Interviewer: A tryptophan on a beta strand offers its broad ring to a nanobody. It belongs to our target, an Ssb-like OB fold single-stranded DNA binding protein from the DPANN group.

Target: MNVTDLKDKTAVDEITLKITKKEEPREVRGGFLKVCNCTGEDATGTVTVTLWNQDIDKVKEGDTIKITGGWAAEYQGSIQMSAGKRGNLEVISGGDAAGAKPAKDKPAKEKPSDETPEEETVE

Starting nanobody: DVQLVESGGGLVQAGGSLGLSCAASGTISNPNVMGWYRQAPGKQREMVATSDSGGDTYYADSAKGRFTISRDNAKNTVYLQMNSLKPEDTAVYYCNYLVLLPGGYLNEYWGQGTQVTVSS

Structure prediction before any mutation:
């Protein structure tokens, strides 16, 4: 699937994305949940990819990831997605996923925290 | 929608044990978190233990060392084994189900609760 195929309330069978931005991780629900929004990109567009808990530390800016069972949903006019469970997200390193060495990857620029905290459902 | 059915509550003497279970049915989504909360008379509902769909667990201080949460993902069922029970553990125990949504949003579902009474 490509980013332009993503629609509200749609299962994502398989998608490959380059992570171009990783936001600052947040703790929610008293700290037992961690969440991190990323920007994923393919040839057709960009999408917010939400990482939960252990998946957060697997993914760095510049990585290419493959999600083989995800969910897309619309929030405030934007399509967003996440993997359905642990193991549905695989990191395929940039260049050559099997053995690529990122010796020439661009250093991530330090970005100021310009996000307000994400709204969470209180119920 | 998710429906939650708790079972296993009852009356037990101090020092005893009880096992609770909670089965989830309906539209089951991943990732999710299942857990147990309790509410004693005159007190606020408090977290007891949680288990995420990936196997991580979290315990309140009052539960550590005495209670064990486990889950069976194939049955969408979470269990709470409670040992060394004290009268202070007397409460209604509620099953909780959190759907972790894209964008960092949560949908939350509650069971009807099961009474646990620990007599001295």
């Amino acid at each position: 699937m490509n980013v332009t195929d993503l629609k509200d309330k749609t299962a994502v069978d398989e998608i490959t994305l380059k992570i171009t931005k990783k936001e600052e991780p947040r703790e929610v629900r008293g700290g037992f949940l961690k969440v991190c929004n990323c920007t994923g990109e393919d040839a057709t567009g960009t999408v917010t990819v939400t990482l939960w808990n252990q998946d957060i530390d697997k993914v760095k800016e510049g990585d290419t990831i493959k999600i083989t069972g995800g969910w897309a949903a619309e929030y405030q006019g934007s399509i967003q997605m996440s993997a359905g469970k642990r193991g549905n997200l695989e990191v395929i390193s940039g260049g050559d996923a099997a053995g690529a060495k990122p010796a020439k990857d661009k250093p991530a620029k330090e970005k100021p925290s310009d996000e307000t905290p994400e709204e969470e459902t209180v119920e | 929608d998710v429906q939650l059915v708790e079972s296993g509550g009852g009356l037990v003497q101090a020092g005893g044990s009880l096992g609770l279970s909670c089965a989830a049915s309906g539209t089951i989504s991943n990732p999710n978190v299942m857990g147990w909360y309790r509410q004693a008379p005159g007190k606020q509902r408090e977290m007891v233990a949680t288990s995420d769909s990936g196997g991580d667990t979290y315990y309140a201080d009052s539960a550590k060392g005495r209670f064990t949460i486990s889950r069976d993902n194939a049955k969408n069922t979470v269990y709470l084994q409670m040992n060394s029970l004290k009268p202070e553990d007397t409460a209604v125990y509620y099953c909780n189900y959190l759907v972790l949504l894209p964008g960092g949003y949560l949908n939350e579902y509650w069971g009807q609760g099961t009474q646990v009474t620990v007599s001295s």

Designer: That is target W52, numbering each chain sequentially rather than by antibody convention. All structures and binding changes here are computed, with none confirmed by measurement.

Interviewer: Binder Y58 in CDR2 rests on target F32, while G104 in CDR3 skims target V35, N37 and T50. Would Y58T+G104H be a stronger or weaker candidate?

Designer: Much weaker, by prediction, with no reliable binding pose. Histidine may crowd the strands, or threonine may sacrifice aromatic packing.

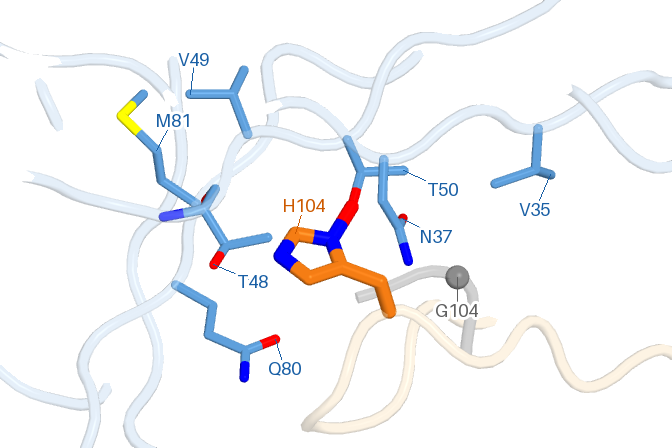
G104H is shown near target V35, N37 and T50, with the old residue gray, the new orange and the target blue. Throughout, dashed lines are the polar contacts of just the one model drawn; the text goes by what most predictions agree on, which may be fewer bonds.

Interviewer: Binder G54 in CDR2 grazes target R86, and P102 in CDR3 nestles against target W71, A73, Q80 and M81. Would G54F+P102I hurt binding?

Designer: Yes, it's predicted to hurt, and placement becomes uncertain. Glycine and proline both have unusual backbone preferences, so either loop might change shape.

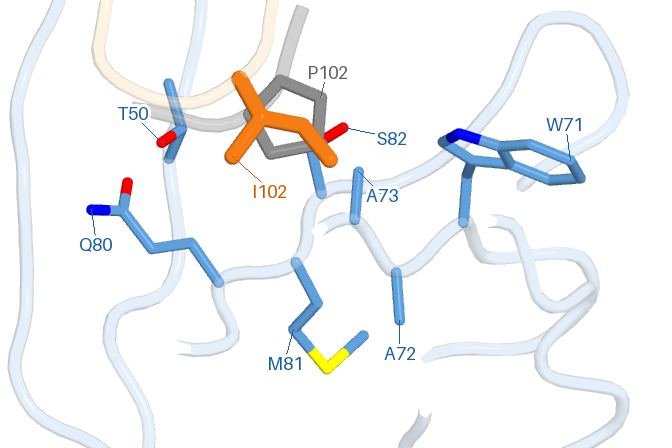
P102I is shown among target W71, A73, Q80 and M81.

Interviewer: Binder N96 in CDR3 brushes target R29, and G104 lies lightly against the strands. Does the nanobody bind better with N96D+G104Y?

Designer: No, far worse in the prediction, with no dependable pose. Aspartate could complement arginine, but tyrosine may need more room than glycine leaves.

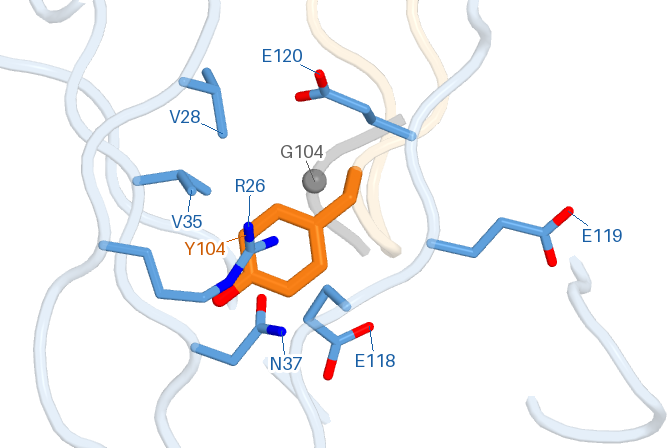
G104Y is overlaid on the earlier pose near target R26, V28 and V35.

Interviewer: Binder N30 in CDR1 leans on target K85, and P102 on target W71. Is binding gained or reduced with N30L+P102L?

Designer: Greatly reduced, as modelled, and no clear arrangement emerges. Leucine is hydrophobic but lacks proline's ring, which may brace CDR3.

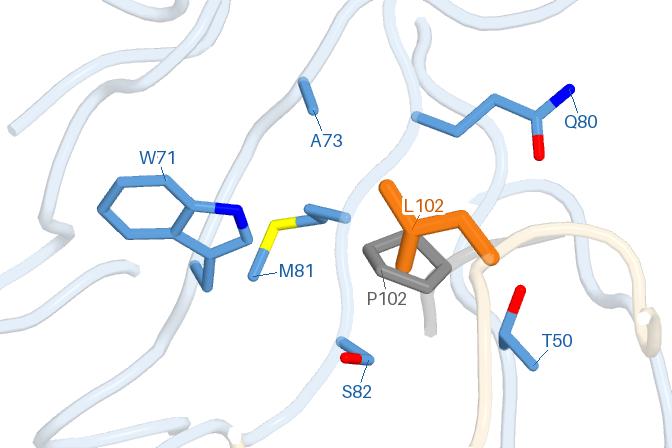
P102L is shown beside target W71, A73 and Q80.

Interviewer: N30D+G104F changes that same K85 contact and the binder glycine beside the strands. Would you tag it better, worse or tie?

Designer: Worse, by a wide predicted margin, with no trustworthy pose. An acid near lysine seems reasonable, so I suspect phenylalanine's bulk.

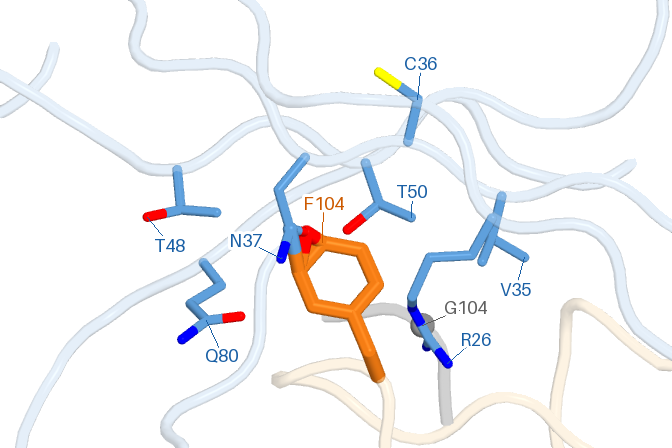
G104F is shown near target R26, V35 and N37.

Interviewer: Binder L106 in CDR3 contacts target R29, L33 and W52, while P102 meets the W71 patch. How does P102K+L106M stack up against the current lead?

Designer: Far behind in predicted binding, with its position unresolved. Lysine may bring charge into a largely nonpolar patch, though methionine could contribute.

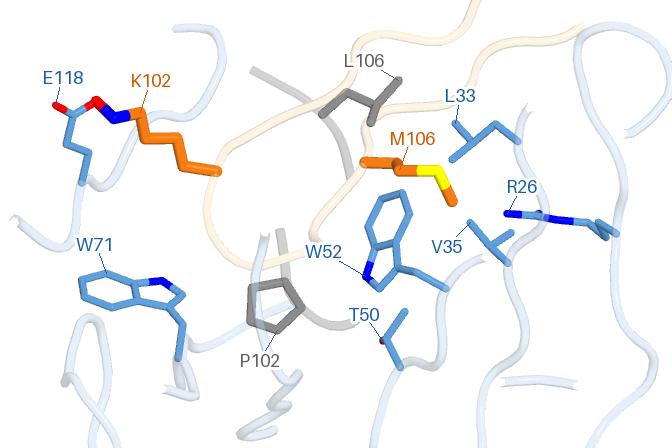
P102K+L106M is shown with target L33, W52 and W71.

Interviewer: Binder L101 grazes target T50 and W52, next to P102 on the W71 patch. Would L101K+P102L be stronger or weaker?

Designer: Much weaker, the prediction suggests, without a settled pose. Losing proline is again a plausible cause, though not an isolated one.

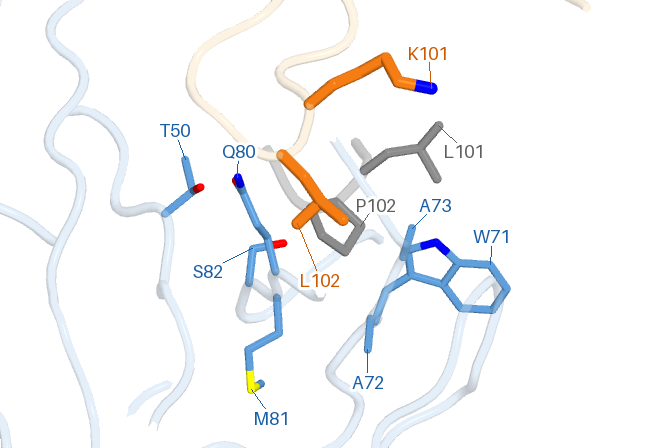
L101K+P102L is shown near target T50, W71 and Q80.

Interviewer: Binder L100 sits against target L33 and W52, L101 brushes W52, and Y105 hydrogen-bonds to target Y75. Would L100M+L101I+Y105F hurt?

Designer: Yes, it's predicted to hurt badly, leaving no credible pose. Phenylalanine lacks tyrosine's hydroxyl, and even conservative leucine replacements may spoil the fit.

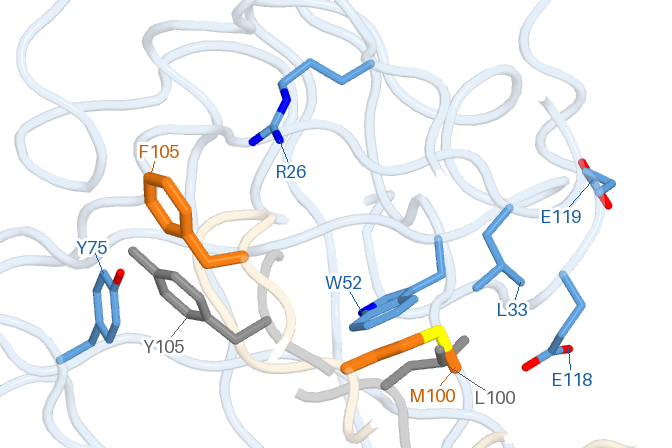
L100M and Y105F are shown with target L33, W52 and Y75.

Interviewer: Binder S29 and N32 in CDR1 make no consistent target contact. Does the nanobody bind better with S29D+N32D?

Designer: Yes, better by prediction, and it becomes the current lead. D29 forms a backbone-to-backbone hydrogen bond with target K85, and D32 forms a salt bridge with it. Binder N30, G54 and N76 also gain contacts with target W71, Q54 and K85, respectively. The acids probably complement this basic loop.

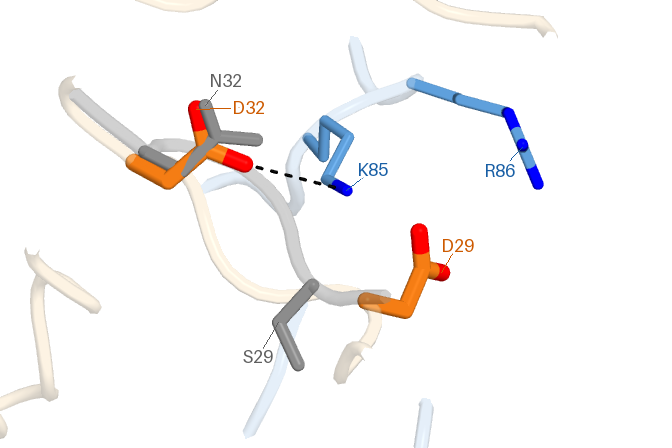
S29D+N32D is shown beside target K85 and R86.

Interviewer: Binder T50 in CDR2 touches target F32, and L100 covers target L33 and W52. Is binding gained or reduced with T50S+L100S?

Designer: Sharply reduced, as computed, with no reliable placement. Small, polar serines probably leave those hydrophobic surfaces uncovered.

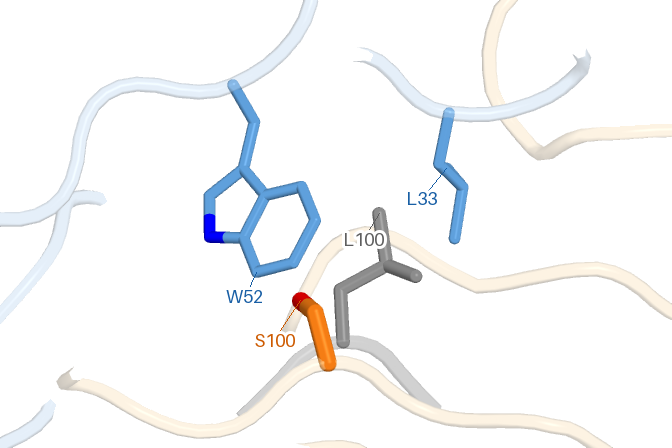
L100S is shown with target L33 and W52.

Interviewer: In CDR1, binder I28 just reaches target K85, and P31 rests on target G84. Is I28T+P31L better, worse or a tie?

Designer: Better, by prediction, so both mutations carry forward. T28 makes a backbone hydrogen bond with K85, while L31 spans target W52, G84 and K85. Leucine's reach to the tryptophan may help, but either mutation could be responsible.

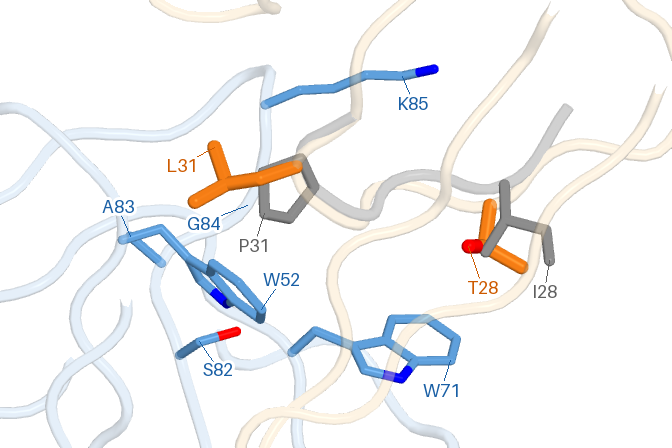
I28T+P31L is shown near target W52, G84 and K85.

Interviewer: In CDR3, binder G103 hydrogen-bonds through its backbone to target T50 and Q80, while Y109 has no lasting contact. How does G103Q+Y109D compare with the current lead?

Designer: Far behind, as modelled, with no convincing pose. Glutamine might disturb the backbone geometry, or Y109 might support the loop indirectly.

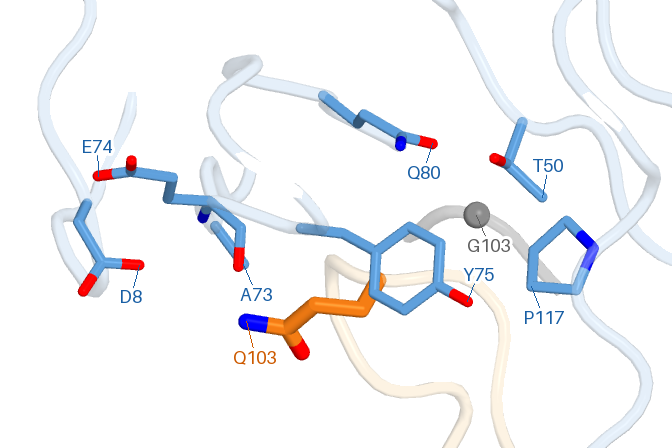
G103Q is overlaid on the earlier pose near target T50, Y75 and Q80.

Interviewer: Binder V33 in CDR1 grazes target L33, D56 in CDR2 grazes target Q54, and E108 in CDR3 forms a salt bridge with target R29. Would V33A+D56R+E108D be stronger or weaker?

Designer: Stronger, the prediction says, making it the current lead. R56 hydrogen-bonds to target F32's backbone and to target N53, which it also lies against. D108 keeps the salt bridge, A33 has no steady contact, and binder L106 loses its packing with target L33. Arginine's long reach may explain the gain, though it isn't isolated.

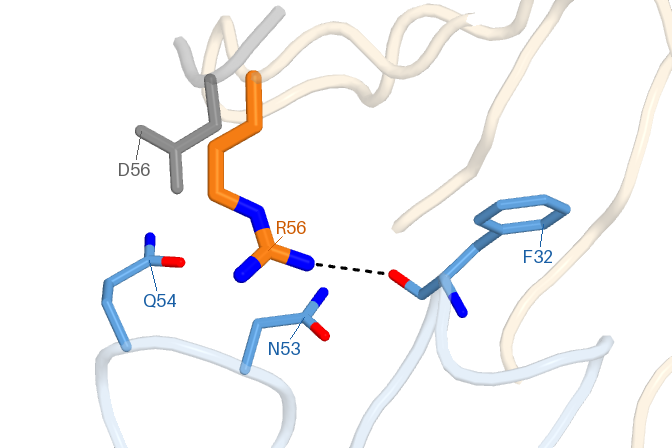
D56R is shown with target F32, N53 and Q54.

Interviewer: Binder D52 in CDR2 brushes target N53, G103's backbone bonds to target N37, T50 and Q80, and D108 pairs with target R29. Would D52I+G103Y+D108S hurt?

Designer: Yes, it's expected to hurt. The pose shifts, with I52 against target W52, and Y103 against target Y75 and Q80 while still making backbone hydrogen bonds. CDR1 gains some contacts, but the salt bridge and binder R56's hydrogen bonds disappear, which may outweigh them.

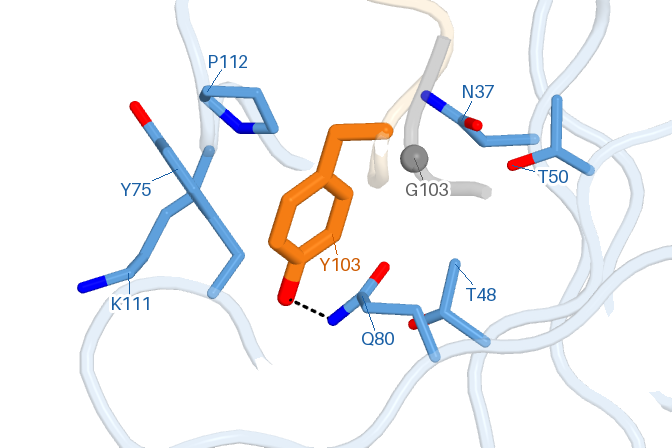
G103Y is shown among target N37, Y75 and Q80.

Interviewer: Binder L101 skims target T50 and W52, and Y105 rests against target Y75. Does the nanobody bind better with L101P+Y105W?

Designer: No, far worse by prediction, with no clear pose. Proline could kink CDR3, and tryptophan could be too large.

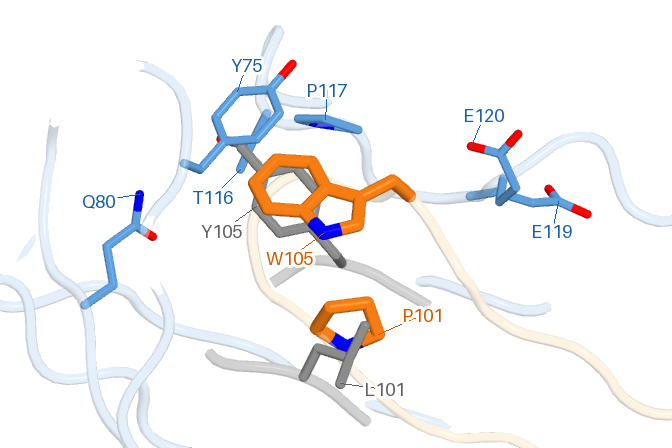
L101P+Y105W is overlaid on the earlier pose near target Y75 and Q80.

Interviewer: Binder S53 in CDR2 contacts target K85, and L100 contacts target L33 and W52. Is binding gained or reduced with S53R+L100R?

Designer: Heavily reduced, as modelled. R53 still touches K85, but R100 keeps only W52, and binder R56 loses target N53. Positive charge probably suits neither the hydrophobic patch nor the lysine.

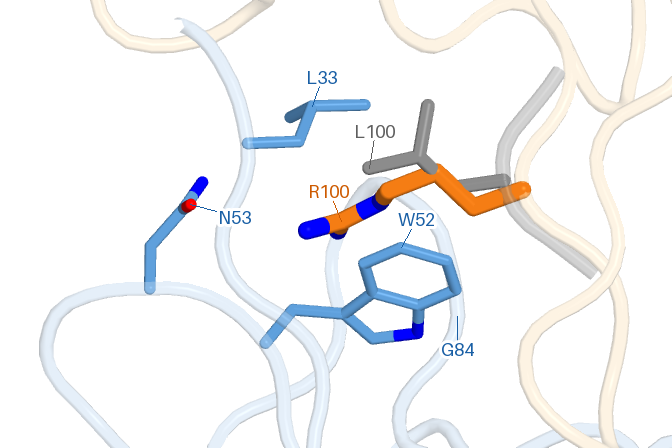
L100R is shown near target L33, W52 and N53.

Interviewer: Binder P102 sits on the W71 patch, and G104 skims the target's strands. Is P102L+G104E better, worse or a tie?

Designer: Much worse, by prediction, with no dependable placement. A loosened loop and crowding by glutamate are both plausible.

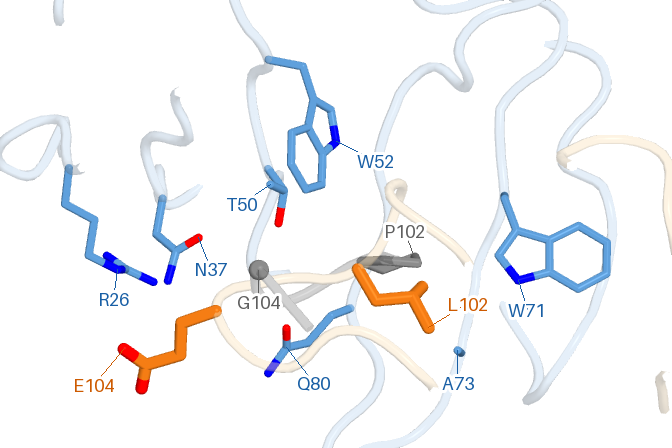
P102L+G104E is shown with target N37, T50, W71 and Q80.

Interviewer: Which design comes out best overall?

Designer: The one carrying I28T+S29D+P31L+N32D+V33A+D56R+E108D. It is predicted to bind far better than the start, with moderate confidence in its interface.

Final nanobody: DVQLVESGGGLVQAGGSLGLSCAASGTTDNLDAMGWYRQAPGKQREMVATSDSGGRTYYADSAKGRFTISRDNAKNTVYLQMNSLKPEDTAVYYCNYLVLLPGGYLNDYWGQGTQVTVSS

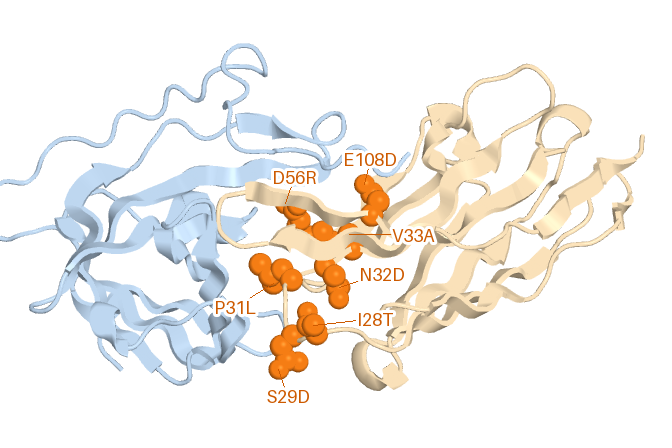
The final complex shows the target in pale blue and the binder in pale orange, with mutated side chains as orange spheres.

Interviewer: What does this target want from a binder?

Designer: Around target K85 and R86, the predictions favor acids at binder positions 29 and 32, with backbone hydrogen bonds from 28 and 29. They favor leucines at 31, 100 and 106 around target W52, arginine at 56 reaching target N53, and an acid at 108 facing target R29. Binder Y58 and Y105 supply aromatic packing against target F32 and Y75.

They also favor leaving the binder's CDR3 intact from L100 to Y105, especially P102 against target W71 and the two glycines after it. They argue against bulk at 104, polar residues at 100 and added positive charge beside target K85. Because every mutation comes with others, these preferences for single positions remain inferences.